The target is a thiaminase-2/PQQC domain-containing protein.

Target sequence: MPPTGWKAGRSAESPLGGSTMGTEATRLVDEIRAQIRPVDERILNHPYLAALEDGRIRPEDLRTFAGQQYHIITSDLASFGRLLARHSALPSRSFLLGLIQGEAAALEALFKFAGALGLDQAGLENFDPIPGGHAYTAFVAWLSFHGSDAEVAAAFLVNLPAWGANCGRMSRALRQRYGLTPEQVGFFELFAQTDPAFEAGALGVIQAGLDRGIPPARISRAARLLQAYELMYWDAMAEAAGVAT

Starting minibinder sequence: DEFNFGEDGGWTDKELIIAASVVVGNDLAETAKDRKKVIKALKRLTKSSPKIAKIAKKLLKRILS

Predicted starting complex, target first:
């Protein structure tokens, strides 16, 4: 979920034409995007999406998707709360509050998706997480204890585009092939939109972390790992649905 | 580290209620010192706008129970 209220852009210029602050974070993110491109291609072209578009994903498989998402979102909310307690100065405060608001909105929308599948809150709570589907949020929890705000900001900045694109495909297929209403797929629509304010906010946090001496290699590693766990999520959902990857 | 829960004076009531909701809802205030900071913030928020005050009262009841 894109953060709300985050100020866009970088305004500070050094006597050397702004070569140090905004450029450093932007260069690092460009490098990370290049590093993860093969993983992103696998996520974007994941066979789960084609199977859904073909109507081969059963309602019980969609319940698995909703159940796993419930445990990711509730764990991520706790993790973002812990990060906020550790990183309450600007710009991180605004960025992390935006992530919390986004996850809270996603959770509320998830109940409507789950409800369309006959799955209530107790069913979501009692869903038994799948290890490959859960690894994503276990890593976010790891970052909440051992990582930095810059690591989290970079990881989520590069995660969103592929996730969001797949959510757009999910929403369209669920409406057109499975007959769900716009309200019932609102969970996916939340992530399908791009928000330049989210990117600007994340870059601000990354740059502030670099200025504090957080090693670029740690930031890159966190981002590569989260994206690898995103691929594991899609592999796990496909496997549970009997879709070859 | 310890929560910096609105102590530096730069937090809006909206920011504080969002933070308090996640902290109380997930039992993140593990020390007596952090619990005291959260409770202090919630007591202030009960005097905020009606929507924020309602949430603050619910969270305060939960953390004090």
């Amino acid at each position: 979920m894109p953060p709300t209220g985050w100020k866009a852009g970088r305004s500070a210029e050094s006597p050397l034409g702004g070569s140090t602050m905004g450029t450093e974070a932007t260069r690092l993110v460009d490098e990370i995007r290049a590093q993860i491109r093969p993983v992103d291609e696998r996520i974007l072209n994941h066979p789960y999406l084609a199977a859904l578009e073909d109507g081969r994903i059963r309602p019980e498989d969609l319940r698995t998707f909703a159940g796993q998402q419930y445990h990711i979102i509730t764990s991520d909310l706790a993790s973002f709360g812990r990060l906020l307690a550790r990183h309450s100065a600007l710009p991180s405060r605004s960025f992390l509050l935006g992530l919390i608001q986004g996850e809270a909105a996603a959770l509320e929308a998830l109940f409507k998706f789950a409800g369309a599948l006959g799955l209530d809150q107790a069913g979501l709570e009692n869903f038994d997480p799948i290890p490959g589907g859960h690894a994503y949020t276990a890593f976010v929890a790891w970052l909440s204890f051992h990582g930095s705000d810059a690591e989290v900001a970079a990881a989520f900045l590069v995660n969103l585009p592929a996730w969001g694109a797949n959510c757009g495909r999910m929403s369209r297929a669920l409406r057109q092939r499975y007959g769900l209403t716009p309200e019932q797929v609102g969970f996916f629509e939340l992530f399908a939109q791009t928000d330049p304010a989210f990117e600007a906010g994340a870059l601000g946090v990354i740059q502030a972390g670099l200025d504090r001496g957080i090693p670029p290699a740690r930031i890159s590693r966190a981002a590569r790992l989260l994206q690898a766990y995103e691929l594991m999520y899609w592999d796990a959902m496909a496997e549970a649905a009997g879709v070859a990857t | 580290d310890e929560f910096n829960f609105g102590e530096d004076g730069g937090w809006t009531d909206k920011e504080l209620i969002i933070a308090a909701s996640v902290v109380v809802g997930n039992d993140l205030a593990e020390t007596a010192k952090d619990r005291k900071k959260v409770i202090k913030a919630l007591k202030r928020l009960t005097k905020s706008s009606p929507k924020i005050a309602k949430i603050a009262k619910k969270l305060l009841k939960r953390i004090l129970s």

Every structure and outcome here is a computer model's prediction, and none comes from an experiment.

## Step 1: Positions 2, 3 and 30

We put aspartate in place of Glu2, leucine in place of Phe3 and aspartate in place of Glu30, all in binder loops. Glu2 grazes the target's Ala85, Phe3 rests against it, and Glu30 forms a salt bridge with target Arg82.

Predicted affinity is lower. Leu3 still meets Ala85, but neither aspartate holds a contact, and binder Trp11 loses target Leu84. Aspartate is a carbon shorter than glutamate and may not reach Arg82, though we cannot single out one substitution.

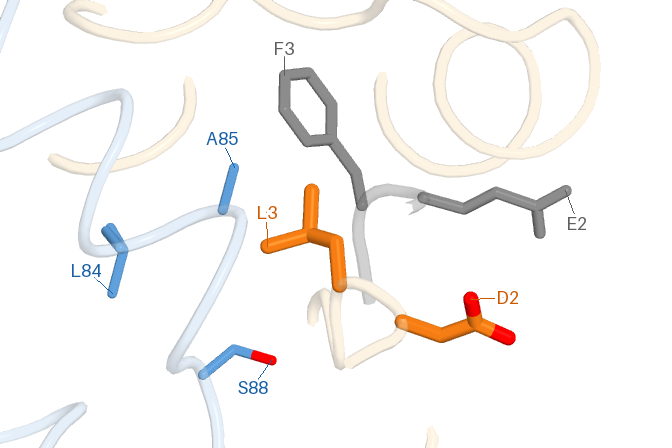
Leu3 and Asp2 near target Leu84, Ala85 and Ser88, with old side chains gray, new ones orange and target residues blue. Throughout, dashed lines are the polar contacts of just the one model drawn; the text goes by what most predictions agree on, which may be fewer bonds.

## Step 2: Positions 9, 20 and 51

Back on the starting design, we try alanine in place of Gly9 in the opening loop, leucine in place of Ala20 in the first helix and glutamate in place of Lys51 in the third. None of the old residues touches the target steadily.

This is a better predicted binder, and it becomes our template, the design we build on. Ala9 makes a backbone hydrogen bond to target Arg93, while Leu20 and Glu51 make no steady contact. Binder Asn4 loses its hydrogen bond to target Ser88, and binder Val22 leaves target Leu77 and Gly81. Alanine, less flexible than glycine, may steady the loop, but the credit is shared.

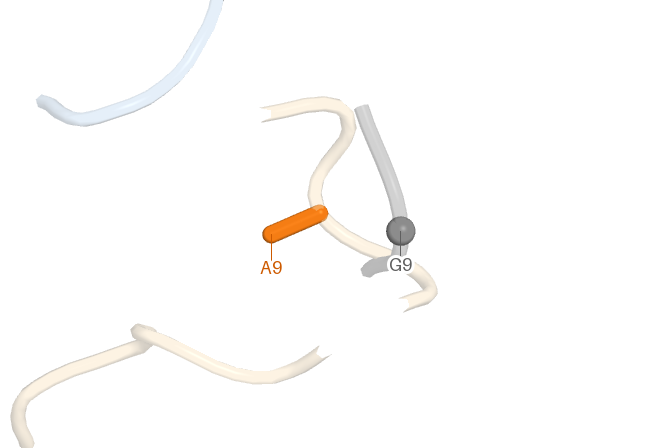
Alanine in place of Gly9, with the old binder laid onto the new pose and no target residue near enough to draw.

## Step 3: Positions 2, 3 and 22

Now take aspartate in place of Glu2, valine in place of Phe3 and threonine in place of Val22. Glu2 skims target Ala85 and Phe3 leans on it, while Val22, in the first helix, sits against target Ile100.

We get a poorer predicted binder and keep the template. Asp2 and Val3 only brush Ala85, and Thr22 just reaches target Leu77, Gly81 and Ile100. Threonine has roughly valine's shape, but its hydroxyl probably suits this greasy patch less well than a methyl.

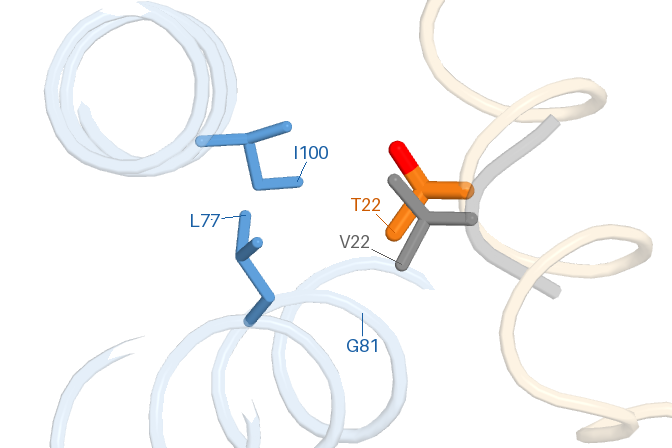
Threonine in place of Val22, beside target Leu77, Gly81 and Ile100.

## Step 4: Positions 2, 3, 23 and 26

Again we use aspartate in place of Glu2 and valine in place of Phe3, both by target Ala85, now with tyrosine in place of Val23 and methionine in place of Asn26 in the first helix. Val23 has no steady contact, and Asn26 lies against target Ala78.

Predicted affinity is higher, so all four enter the template. Asp2 still only grazes Ala85, but Val3 and Tyr23 both settle against it. Met26 covers target Leu77 as well as Ala78, and binder Glu15 lies closer along target Arg93. Since Asp2 and Val3 also appeared in step 3, the gain plausibly comes from the larger helix side chains covering more nonpolar surface.

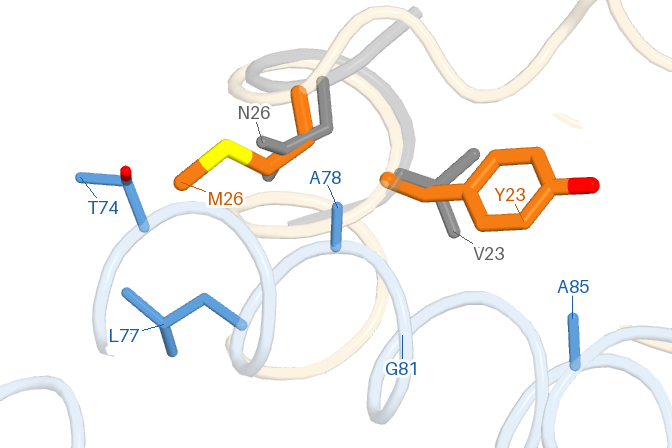
Met26 and Tyr23 alongside target Thr74, Leu77, Ala78, Gly81 and Ala85.

## Step 5: Position 3

Here we have methionine in place of Val3, the loop residue resting on target Ala85.

The variant is a poorer predicted binder, and valine stays. Met3 finds no steady partner, binder Phe5 comes off Ala85, and binder Ala9 loses its hydrogen bond to target Arg93. New contacts from the binder's Val22 and Tyr23 do not compensate. Phenylalanine and leucine both reached Ala85 from here, so methionine's flexibility seems a likelier problem than its size.

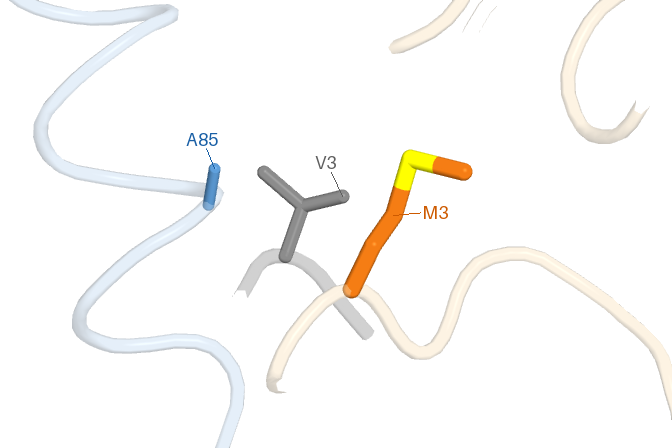
Methionine in place of Val3, with target Ala85.

## Step 6: Position 4

One residue along, we put leucine in place of Asn4, which lightly touches target Ala85 and Ser88.

Predicted affinity comes out lower, and the template stands. Leu4 only skims Ala85. Binder Val22 regains target Leu77, but binder Ala19 loses target Leu84. Perhaps asparagine supports a loop shape that leucine does not; the contacts leave this open.

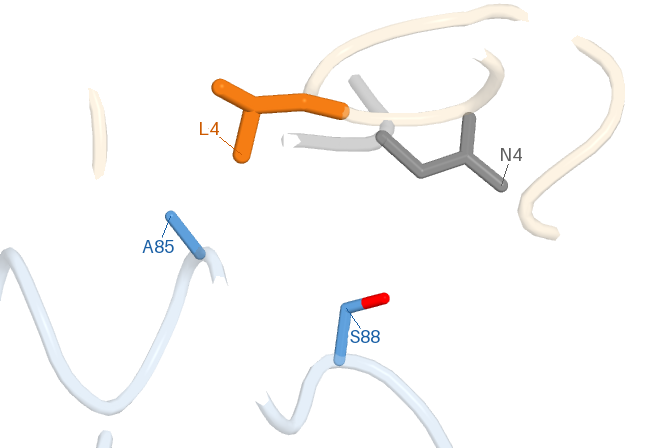
Leucine in place of Asn4, near target Ala85 and Ser88.

## Step 7: Positions 9, 23 and 28

Consider isoleucine in place of Ala9, phenylalanine in place of Tyr23 and arginine in place of Leu28. Ala9's backbone bonds to target Arg93, and Tyr23 rests on target Ala85. Leu28, in the loop after the first helix, lies across target Ala78, Gly81 and Arg82.

This is a far poorer predicted binder, so we discard it. The complex is too uncertain to read contacts from. Arg28 would bring a positive charge beside Arg82, which could repel it, but the other substitutions may matter too.

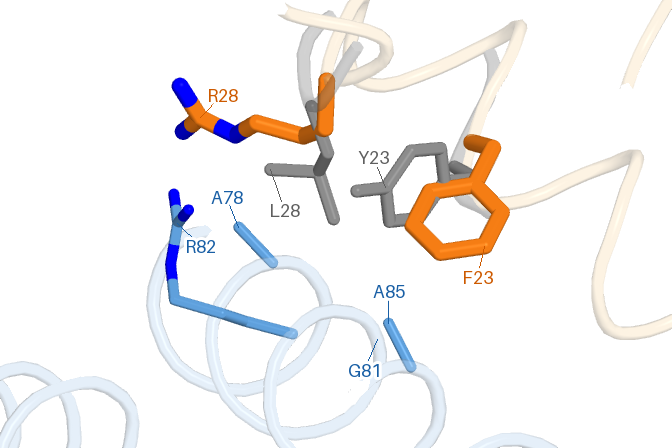
Arg28 and Phe23, with target Ala78, Gly81, Arg82 and Ala85.

## Step 8: Positions 4, 9 and 28

We try threonine in place of Asn4, serine in place of Ala9 and phenylalanine in place of Leu28. Asn4 brushes target Ala85 and Ser88, Ala9 bonds to target Arg93, and Leu28 covers target Ala78, Gly81 and Arg82.

Predicted affinity is much lower, and we keep none of them. Again no reliable binding arrangement emerges. Phenylalanine is uncharged, so repulsion cannot explain both results. Leucine's particular shape may matter, although position 9 also changes both times.

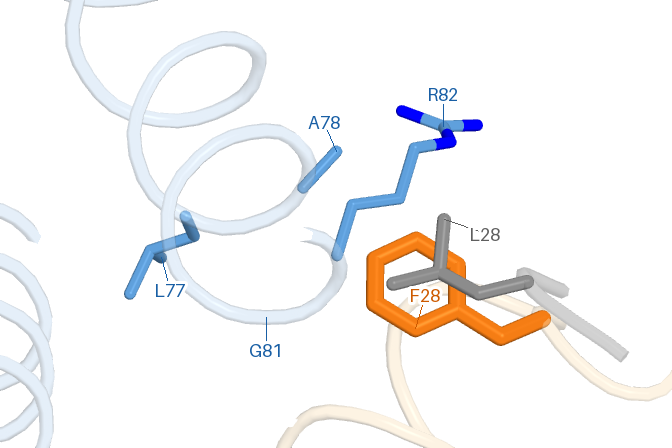
Phenylalanine in place of Leu28, with target Leu77, Ala78, Gly81 and Arg82.

## Step 9: Position 6

Our substitution is aspartate in place of Gly6, a loop residue with no steady target contact.

The result is a better predicted binder, and Asp6 joins the template. It has no steady contact either, so contacts do not explain the gain. It might restrain the loop, or its negative charge might suit the target's arginines from a distance.

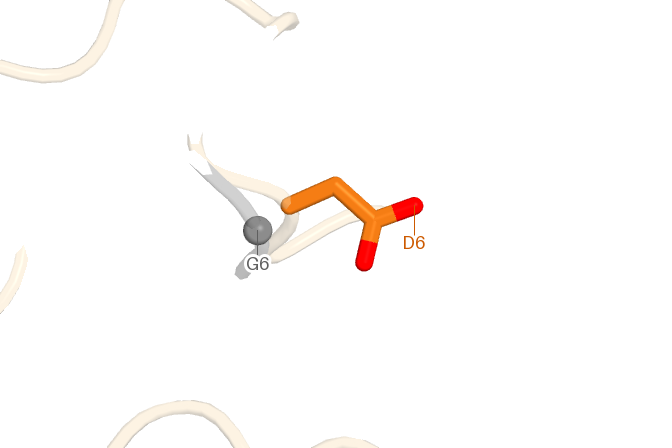
Aspartate in place of Gly6, with no target residue close enough to show.

## Step 10: Position 22

Inside the first helix, we put proline in place of Val22, which sits against target Ile100.

Predicted affinity is far lower, and valine remains. Yet Pro22 meets target Leu77, Gly81 and Ile100, and binder Ile18 also reaches Ile100. Meanwhile, the binder's Asn4 loses a backbone hydrogen bond with target Ala85, and its Phe5 slips off the same residue. Proline lacks the amide hydrogen a helix needs, so it probably strains the helix and displaces the loop. More local contact need not mean a better design.

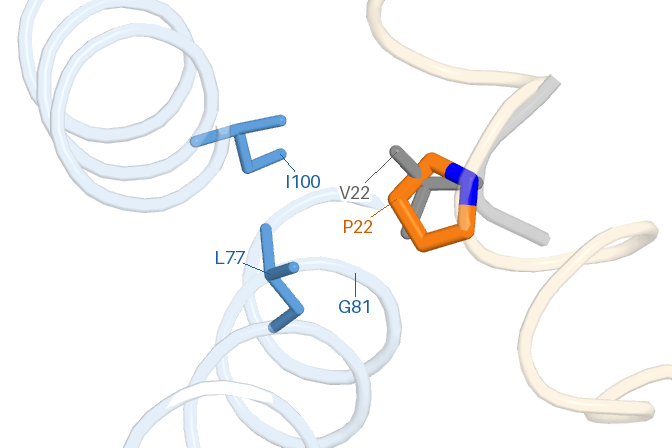
Proline in place of Val22, facing target Leu77, Gly81 and Ile100.

## Step 11: Positions 1, 15 and 28

Take asparagine in place of Asp1, histidine in place of Glu15 and phenylalanine in place of Leu28. Asp1 grazes target Arg86. Glu15, early in the first helix, lies against target Arg93 and Leu97 and forms a salt bridge with that arginine. Leu28 spans target Ala78, Gly81 and Arg82.

We have a much poorer predicted binder, and the template is unchanged. Its placement on the target is unresolved. Histidine cannot supply glutamate's negative charge, and Phe28 appeared in step 8 too, so both are suspects.

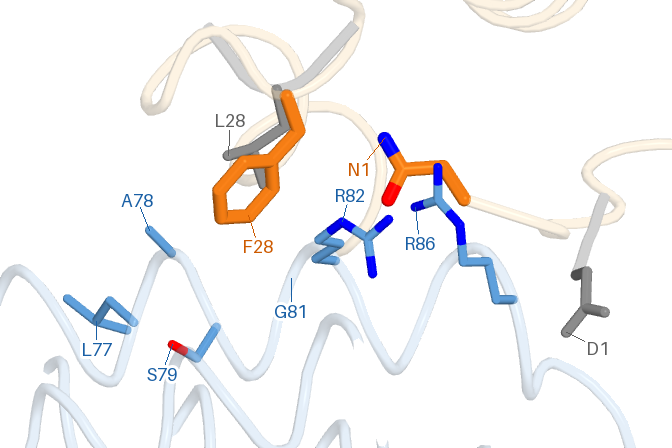
Phe28 and Asn1, laid onto the earlier design's pose, with target residues including Ala78, Gly81, Arg82 and Arg86.

## Step 12: Position 15

Now we put glycine in place of Glu15, the residue that pairs with target Arg93 and rests on target Leu97.

Predicted affinity ends up much lower, so glutamate stays. Gly15 only skims Leu97, and the salt bridge is gone. This substitution isolates the position: removing the side chain likely costs charge pairing and packing together, and glycine may also loosen the helix.

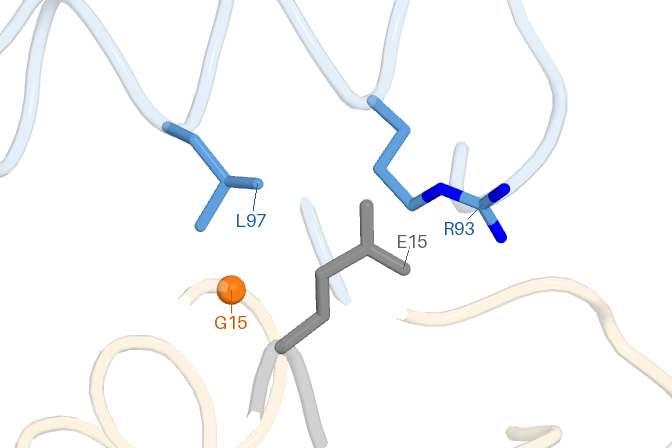
Glycine in place of Glu15, opposite target Arg93 and Leu97.

## Step 13: Positions 3, 4, 23 and 30

We combine glutamate in place of Val3, serine in place of Asn4, tryptophan in place of Tyr23 and aspartate in place of Glu30. Val3 and Tyr23 rest on target Ala85, Asn4 bonds to it backbone to backbone, and Glu30 now only brushes target Arg82.

It is a poorer predicted binder, and we set it aside. Trp23 covers target Gly81, Leu84 and Ala85 and hydrogen-bonds to Gly81's backbone. But Glu3 and Ser4 make only glancing contacts, and Asp30 holds none. Binder Ala19 loses Leu84, and binder Leu28 loses Arg82. These losses may outweigh the larger ring's gains, though tryptophan itself cannot be judged separately.

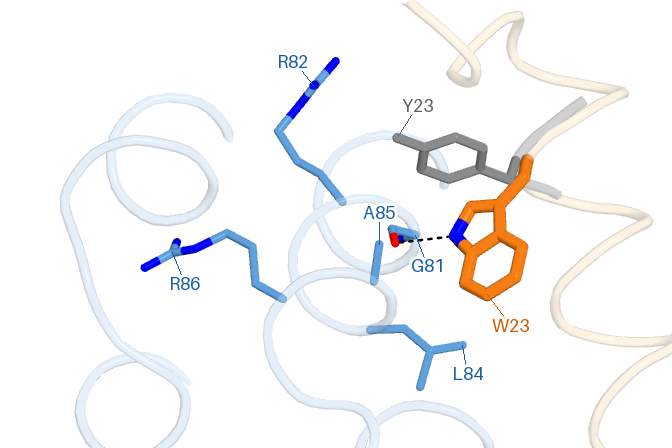
Tryptophan in place of Tyr23, among target Gly81, Arg82, Leu84, Ala85 and Arg86.

## Step 14: Position 34

In the second helix, we try asparagine in place of Asp34, which just reaches target Arg86.

Lower predicted affinity leaves the template as it is. Asn34 has no steady contact. The two side chains are nearly the same shape, so the missing negative charge is the likely cause, even at this marginal contact.

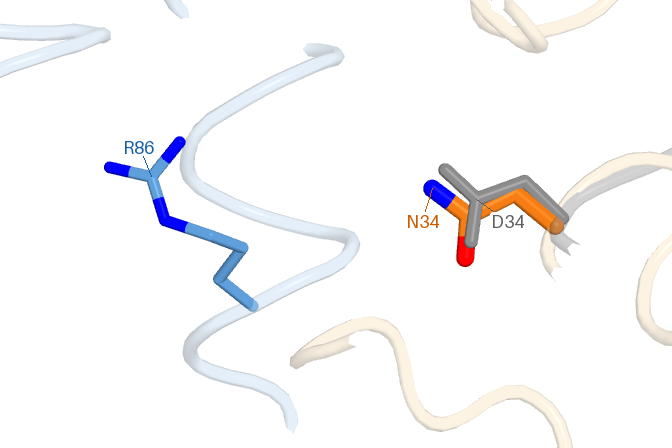
Asparagine in place of Asp34, with target Arg86.

## Step 15: Positions 5, 15, 19 and 28

Here are leucine in place of Phe5, phenylalanine in place of Glu15, glycine in place of Ala19 and isoleucine in place of Leu28. On the target, Phe5 contacts Ala85, Glu15 contacts Arg93 and Leu97, Ala19 meets Leu84, and Leu28 covers Ala78, Gly81 and Arg82.

The variant is a far poorer predicted binder and is dropped. No dependable complex is modelled. Losing Glu15's charge fits the earlier results, but with four contacts disturbed we cannot divide the blame.

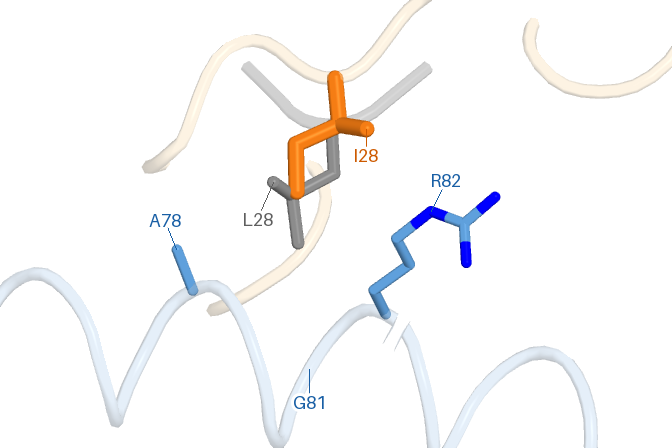
Isoleucine in place of Leu28, laid onto the earlier design's pose, with target Ala78, Gly81 and Arg82.

## What the predictions favor

The best design is the template from step 9, carrying Asp2, Val3, Asp6, Ala9, Leu20, Tyr23, Met26 and Glu51. Its predicted affinity is much higher than the starting design's, and its interface is modelled with confidence.

Final sequence: DDVNFDEDAGWTDKELIIALSVYVGMDLAETAKDRKKVIKALKRLTKSSPEIAKIAKKLLKRILS

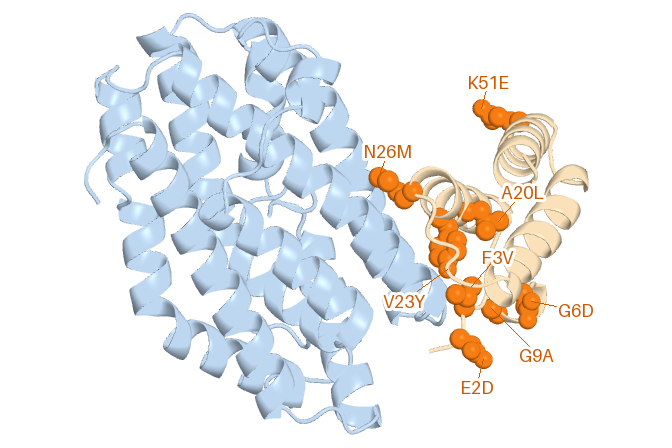
The final complex, with the target pale blue, the binder pale orange and side chains that differ from the start as orange spheres.

The predictions favor a binder that surrounds target Arg93, using Glu15's negative charge, Trp11's ring and the backbone at positions 9 and 10. Along the first helix, they favor largely nonpolar side chains: Ile18 on target Leu97, Ala19 on Leu84, Val22 on Ile100, Tyr23 on Ala85, and Met26 on Thr74, Leu77 and Ala78. The binder's opening loop holds target Ala85 through Val3, Phe5 and Asn4's backbone, and the acidic Asp6 and Asp34 are preferred despite little or no contact.

Keep the binder's Leu28 over target Ala78, Gly81 and Arg82: every design replacing it is a far poorer predicted binder, though it never changes alone. In the binder, the predictions disfavor methionine at position 3, leucine at 4, proline and possibly threonine at 22, and any loss of the glutamate at 15.